# Fitting a nanobody to a PPOX class oxidoreductase

The surface covered by this nanobody was a largely hydrophobic helical stretch, with neighboring strands and loops, on a PPOX class F420-dependent oxidoreductase from Chloroflexota. All structures and binding outcomes here were computed, not measured.

Target sequence: MSNQPAFQNLNGHQYMALTTYRRSGAGVPTAVWFAQEGDRLFIVTADGSGKVKRIRNNAGVHVAPSDARGRVLGAEAAGAARVLPPAEATHADACLTRKYGFQKRVFDLMGRLSRSKRVVLEVAPASSQ

Starting nanobody: QVQLVESGGGSVQAGGSLRLSCAASGTIRSLAVVGWFRQAPGKEREGVAALLINKGITYYADSVKGRFTVSLDNAKNTVYLQMNSLKPEDTALYYCAAIRKSEFQEPSDQQFHYWGQGTQVTVSA

Numbering is sequential along each chain, not by an antibody scheme. Mutated residues always belong to the binder.

## CDR3 and the target's strands

The first candidate put aspartate in place of Ser108, which hydrogen-bonded to the backbone of target Ala31. This sequence was predicted to bind more tightly and was carried forward. Asp108 made no steady contact, while binder Glu106 lost its hydrogen bond to target Thr45 and binder Pro107 left target Val44. The contacts did not explain the gain.

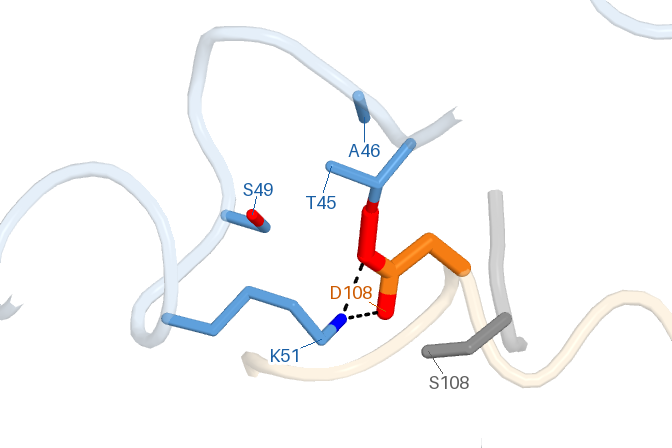
Aspartate (orange) in place of Ser108 (gray), with target Thr45, Ala46, Ser49 and Lys51 in blue. These views use one predicted model apiece and draw its polar contacts as dashes; some don't hold up in repeat predictions, and the text doesn't count them.

## CDR2, CDR3 and the helical face

Next came valine in place of Ala50, arginine in place of Ile57 and arginine in place of Gln111. Ala50 had touched target Phe102 and Val106; Ile57, target Leu113; and Gln111, target Tyr15, Trp33 and the Ala31 backbone. For this combination, the prediction was far looser binding. No reliable pose emerged, possibly because of added bulk and charge against a hydrophobic surface.

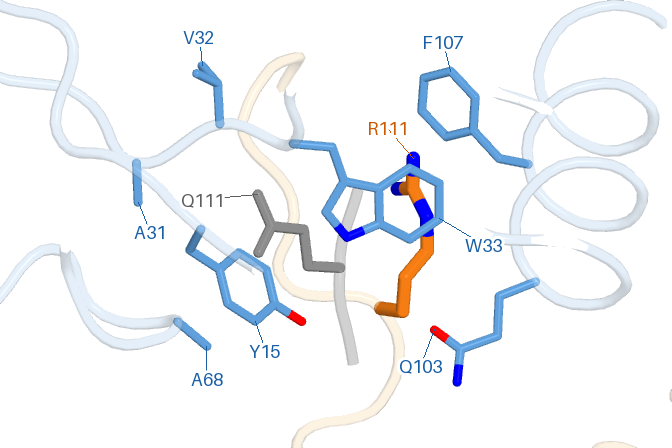
Arginine in place of Gln111, with target Tyr15, Ala31, Trp33 and Ala68.

Valine in place of Leu52, which lay against target Leu109 and Met110, was paired with leucine in place of Phe112, which met target Gln103. Against the best design so far, the pair lost heavily on predicted binding. The nanobody could not be placed with confidence. Both side chains shrank, so poorer packing was plausible.

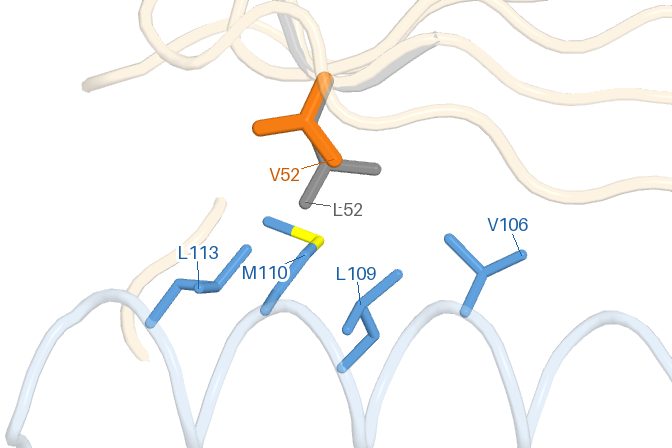
Valine in place of Leu52, overlaid on the earlier pose beside target Leu109 and Met110.

Another candidate had valine in place of Lys55 and phenylalanine in place of Ile99, residues that only grazed target Leu113 and Met110, respectively. It was expected to bind about as tightly as the best design so far and was not kept. Phe99 settled against Met110, apparently adding little, while Val55 still only brushed Leu113.

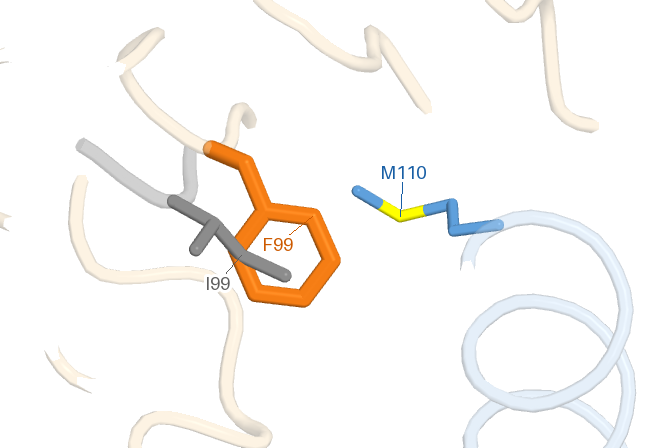
Phenylalanine in place of Ile99, beside target Met110.

Tryptophan in place of Leu52, leucine in place of Ile57 and arginine in place of Phe112 altered the residues covering target Leu109, Met110, Leu113 and Gln103. Predicted affinity went down. The nanobody adopted a different pose, with Trp52 on target Phe102, Leu57 on target Gln103 and Arg112 without a steady partner, suggesting that the trio fitted the original arrangement poorly.

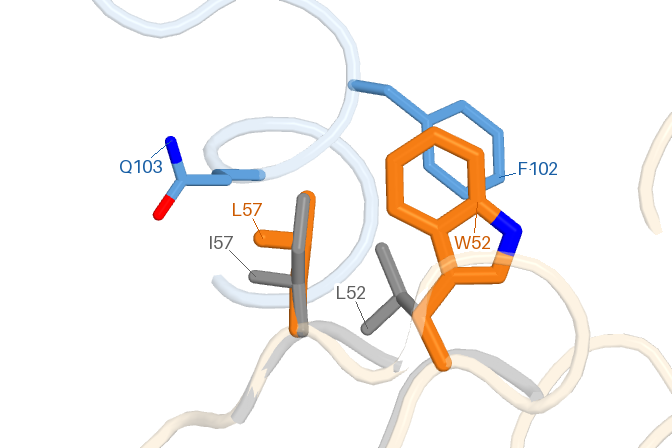
Tryptophan in place of Leu52 and leucine in place of Ile57, with target Phe102 and Gln103.

Glycine in place of Ala50 came with lysine in place of Tyr59. Both original residues touched target Phe102, with Ala50 also reaching target Val106 and Tyr59 target Arg105. The model estimated that binding was greatly diminished. It gave no dependable pose; losing a methyl group and an aromatic ring may have stripped the cover from Phe102.

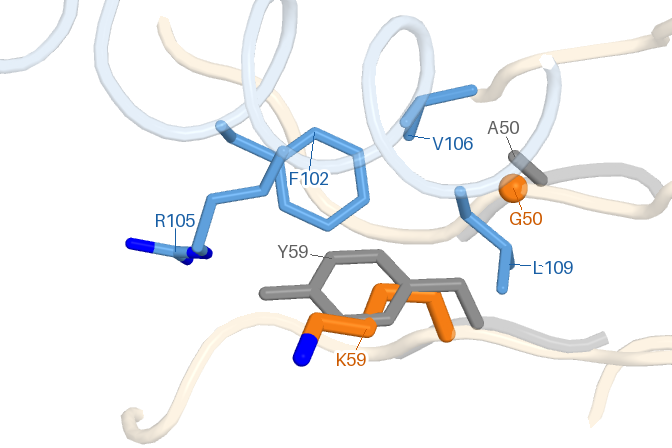
Lysine in place of Tyr59 and glycine in place of Ala50, with target Phe102, Arg105 and Val106.

## CDR3 and the target's aromatic residues

The next candidate carried tyrosine in place of Asp109, which had no steady contact, and leucine in place of Gln110, which rested on target Phe107. This sequence was predicted to bind more tightly and became the best design so far. Tyr109 packed against target Tyr15, Ala31, Trp33 and Ala68 and hydrogen-bonded to the Ala68 backbone. Leu110 met target Trp33, Gln103, Val106 and Phe107. Together they probably buried enough hydrophobic surface to outweigh losses that included the salt bridge from binder Glu106 to target Lys51.

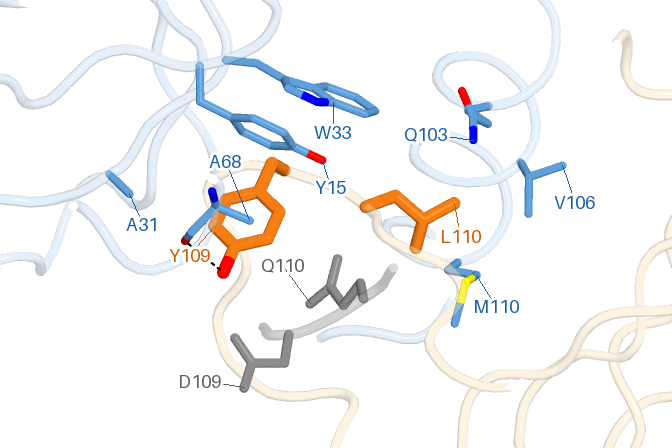
Leucine in place of Gln110 and tyrosine in place of Asp109, with target Tyr15, Trp33, Ala68 and Val106.

## Around target Met110 and Leu113

Aspartate in place of Ser30, tyrosine in place of Lys55 and tyrosine in place of Phe104 followed. Ser30 had no steady partner, Lys55 now leaned on target Leu113, and Phe104 on target Met110. For this trio, the prediction was tighter binding, and all three were kept. Each tyrosine retained its predecessor's partner and Asp30 stayed free. Binder Asp108 traded a backbone hydrogen bond with target Trp33 for packing on target Thr45. No single change clearly explained the gain.

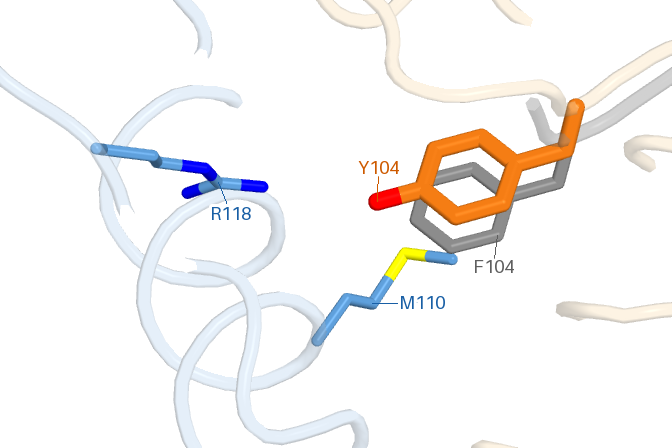
Tyrosine in place of Phe104, with target Met110 and Arg118.

Valine in place of Ile57 shortened a side chain touching target Leu113. Against the best design so far, it roughly tied on predicted binding, so isoleucine stayed. Val57 reached both target Leu109 and Leu113, suggesting that the extra carbon was dispensable.

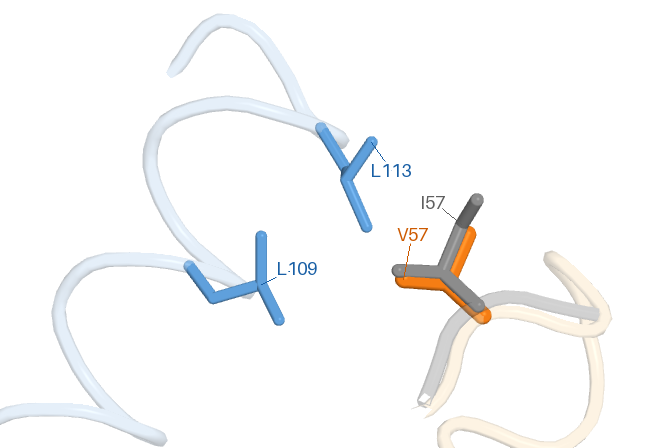
Valine in place of Ile57, with target Leu109 and Leu113.

One candidate combined isoleucine in place of Val33, histidine in place of Leu52 and tryptophan in place of Asp108. Val33 and Leu52 both touched target Met110. Asp108 by now contacted target Val32, hydrogen-bonded to target Thr45 and formed a salt bridge with target Lys51. The variant was expected to bind far less tightly. The pose shifted: Trp108 had no steady contact, His52 lost target Leu109, and binder Tyr104 and Tyr109 lost packing. Exchanging a small acid for a bulky ring beside Lys51 may have contributed.

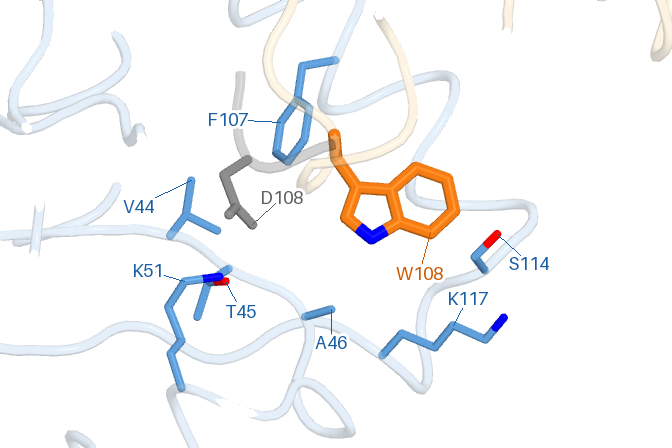
Tryptophan in place of Asp108, with target Val44, Thr45 and Lys51.

Phenylalanine in place of Leu52, over target Leu109 and Met110, accompanied glycine in place of Tyr59, over target Phe102 and Arg105. Computed affinity fell. Phe52 added target Val106 and Leu113, but Gly59 scarcely reached Phe102, which binder Phe37 also left. Losing the tyrosine ring probably cost more than the new packing supplied.

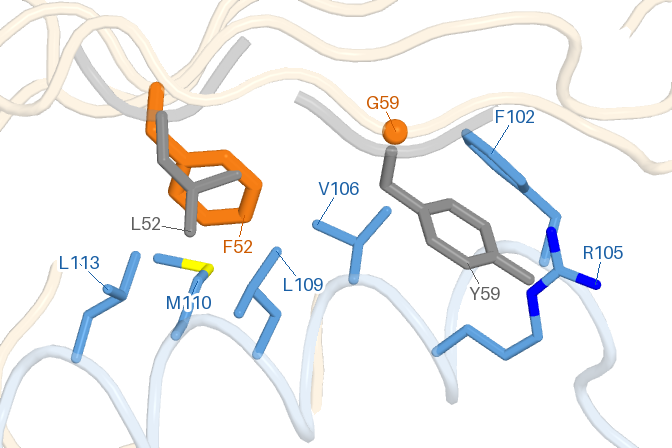
Phenylalanine in place of Leu52 and glycine in place of Tyr59, with target Phe102, Arg105, Leu109 and Met110.

Glycine in place of Ala32, which skimmed target Met110, was tried with tyrosine in place of Leu52, still on target Leu109 and Met110. The model estimated essentially unchanged binding, and neither was retained. Gly32 had no steady partner, while Tyr52 added target Val106 and Leu113 and hydrogen-bonded to the Val106 backbone. A ring apparently fitted here, but wider contact brought the pair no predicted advantage.

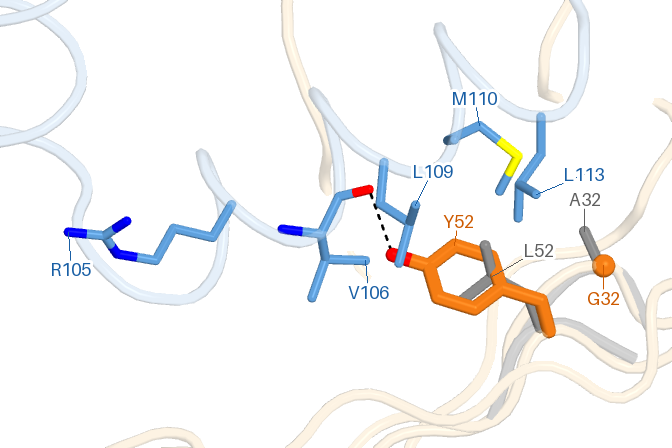
Tyrosine in place of Leu52 and glycine in place of Ala32, with target Val106, Leu109, Met110 and Leu113.

Proline in place of Leu52, on that same patch, came with asparagine in place of His113, which lacked steady contacts. The resulting sequence was predicted to bind more tightly, and both mutations were carried forward. Pro52 touched target Leu109, Met110 and Leu113, while binder Ile57 left Leu113 and Asn113 remained unengaged. Proline may have stiffened CDR2 in a suitable shape, though its effect was not isolated.

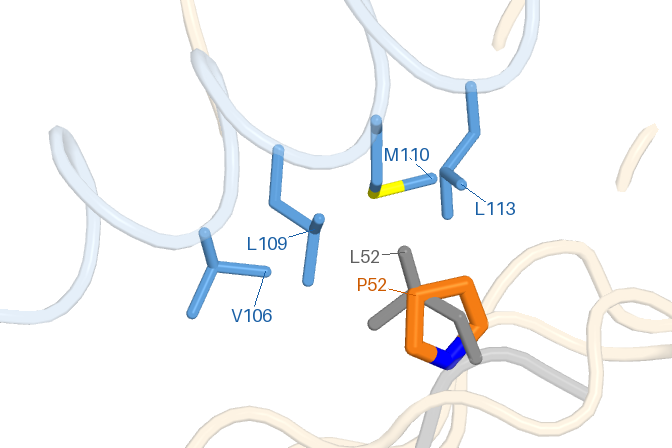
Proline in place of Leu52, with target Leu109, Met110 and Leu113.

## Between target Trp33 and the helical face

Leucine in place of Ile57, now on target Leu109, was paired with glycine in place of Leu110, which sat among target Trp33, Gln103, Val106 and Phe107. Here the prediction was much looser binding. Leu57 added target Leu113, but Gly110 made only glancing contacts, probably leaving a hydrophobic hollow unfilled.

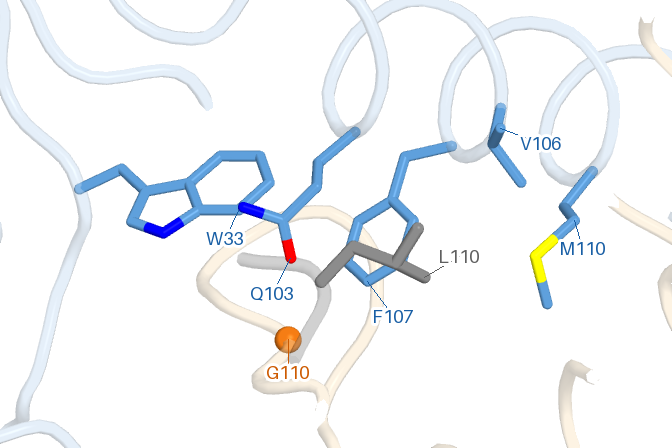
Glycine in place of Leu110, with target Trp33, Gln103, Val106 and Phe107.

Then came proline in place of Ala32, asparagine in place of Tyr55 and asparagine in place of Tyr109. Ala32 had grazed target Met110, Tyr55 had touched target Leu113, and Tyr109 had covered target Tyr15, Ala31, Trp33 and Ala68. Against the best design so far, this candidate lost heavily on predicted binding. Pro32 had no steady contact and Asn55 kept Leu113. Asn109 retained Tyr15 and Trp33 and hydrogen-bonded to the Ala31 backbone, but lost Ala68. A small amide was probably a poor substitute for the ring there.

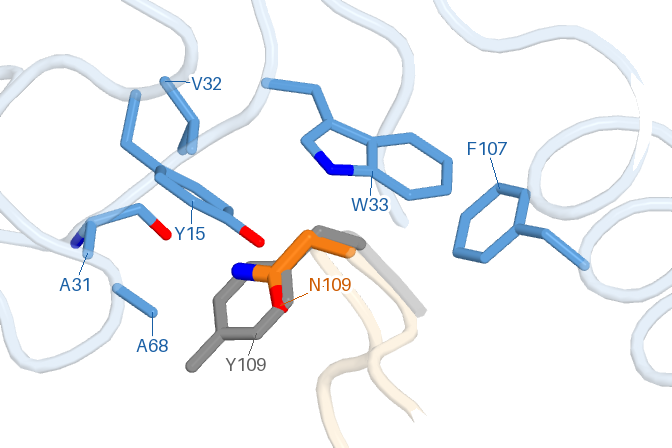
Asparagine in place of Tyr109, with target Tyr15, Ala31, Trp33 and Ala68.

## Near target Ser114 and Arg118

Valine in place of Ile57, on target Leu109, returned alongside phenylalanine in place of Tyr104, which touched target Met110 and hydrogen-bonded to target Arg118. The variant was expected to bind about as tightly as the best design so far and was set aside. Both packing contacts survived without the hydrogen bond, suggesting that the hydroxyl mattered little.

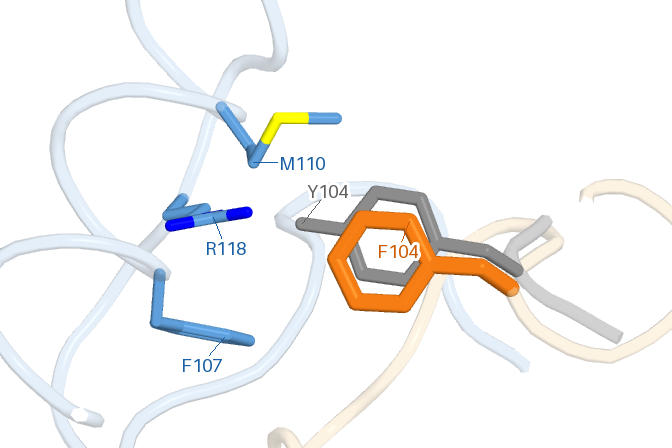
Phenylalanine in place of Tyr104, with target Phe107, Met110 and Arg118.

Tryptophan in place of Tyr55 enlarged the ring on target Leu113. Predicted affinity stayed about level, so tyrosine remained. Trp55 added target Ser114 and a hydrogen bond to the Leu113 backbone, contacts perhaps too exposed to contribute much.

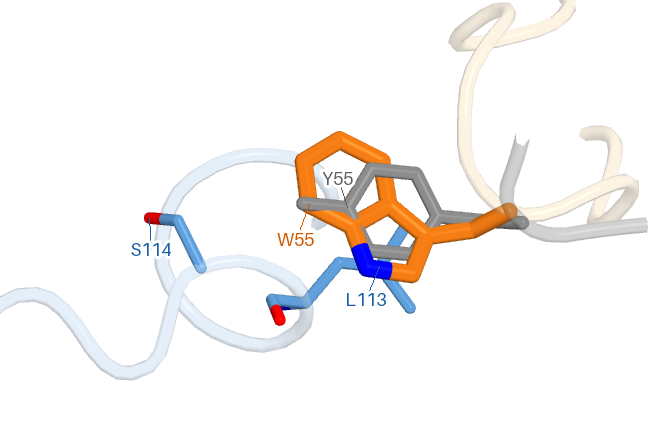
Tryptophan in place of Tyr55, with target Leu113 and Ser114.

## The whole interface

The best design overall carried Asp30, Pro52, Tyr55, Tyr104, Asp108, Tyr109, Leu110 and Asn113. It was predicted to bind far better than the starting nanobody, with a confidently modelled interface.

Final sequence: QVQLVESGGGSVQAGGSLRLSCAASGTIRDLAVVGWFRQAPGKEREGVAALPINYGITYYADSVKGRFTVSLDNAKNTVYLQMNSLKPEDTALYYCAAIRKSEYQEPDYLQFNYWGQGTQVTVSA

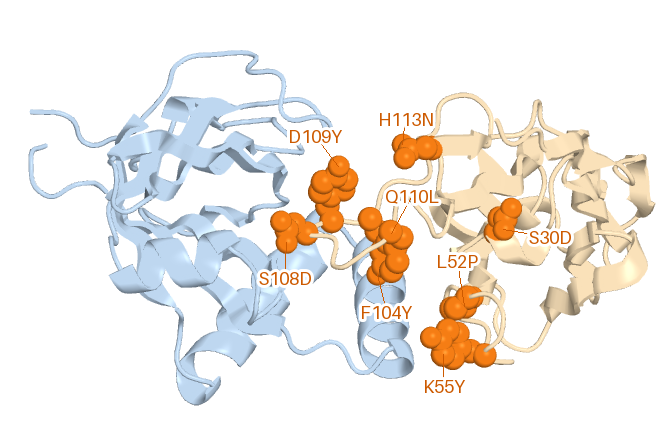
The final complex, with the target pale blue, the binder pale orange and the mutated side chains as orange spheres.

In CDR3, the predictions favored an aromatic ring at binder position 109 against target Tyr15, Trp33 and Ala68, leucine at 110 between target Trp33 and Phe107, and a small acid at 108 near target Thr45 and Lys51. Along the helical face, they favored keeping binder Ala50 and Tyr59 over target Phe102, with binder Pro52 against target Leu109, Met110 and Leu113. Other binder positions tolerated alternatives: isoleucine or valine at 57, tyrosine or tryptophan at 55, and tyrosine or phenylalanine at 104.

The predictions disfavored candidates that removed the ring at binder position 59 or 109, cut Leu110 to glycine, put tryptophan at 108 or brought arginines onto the hydrophobic surface, although each of those changes came with other mutations.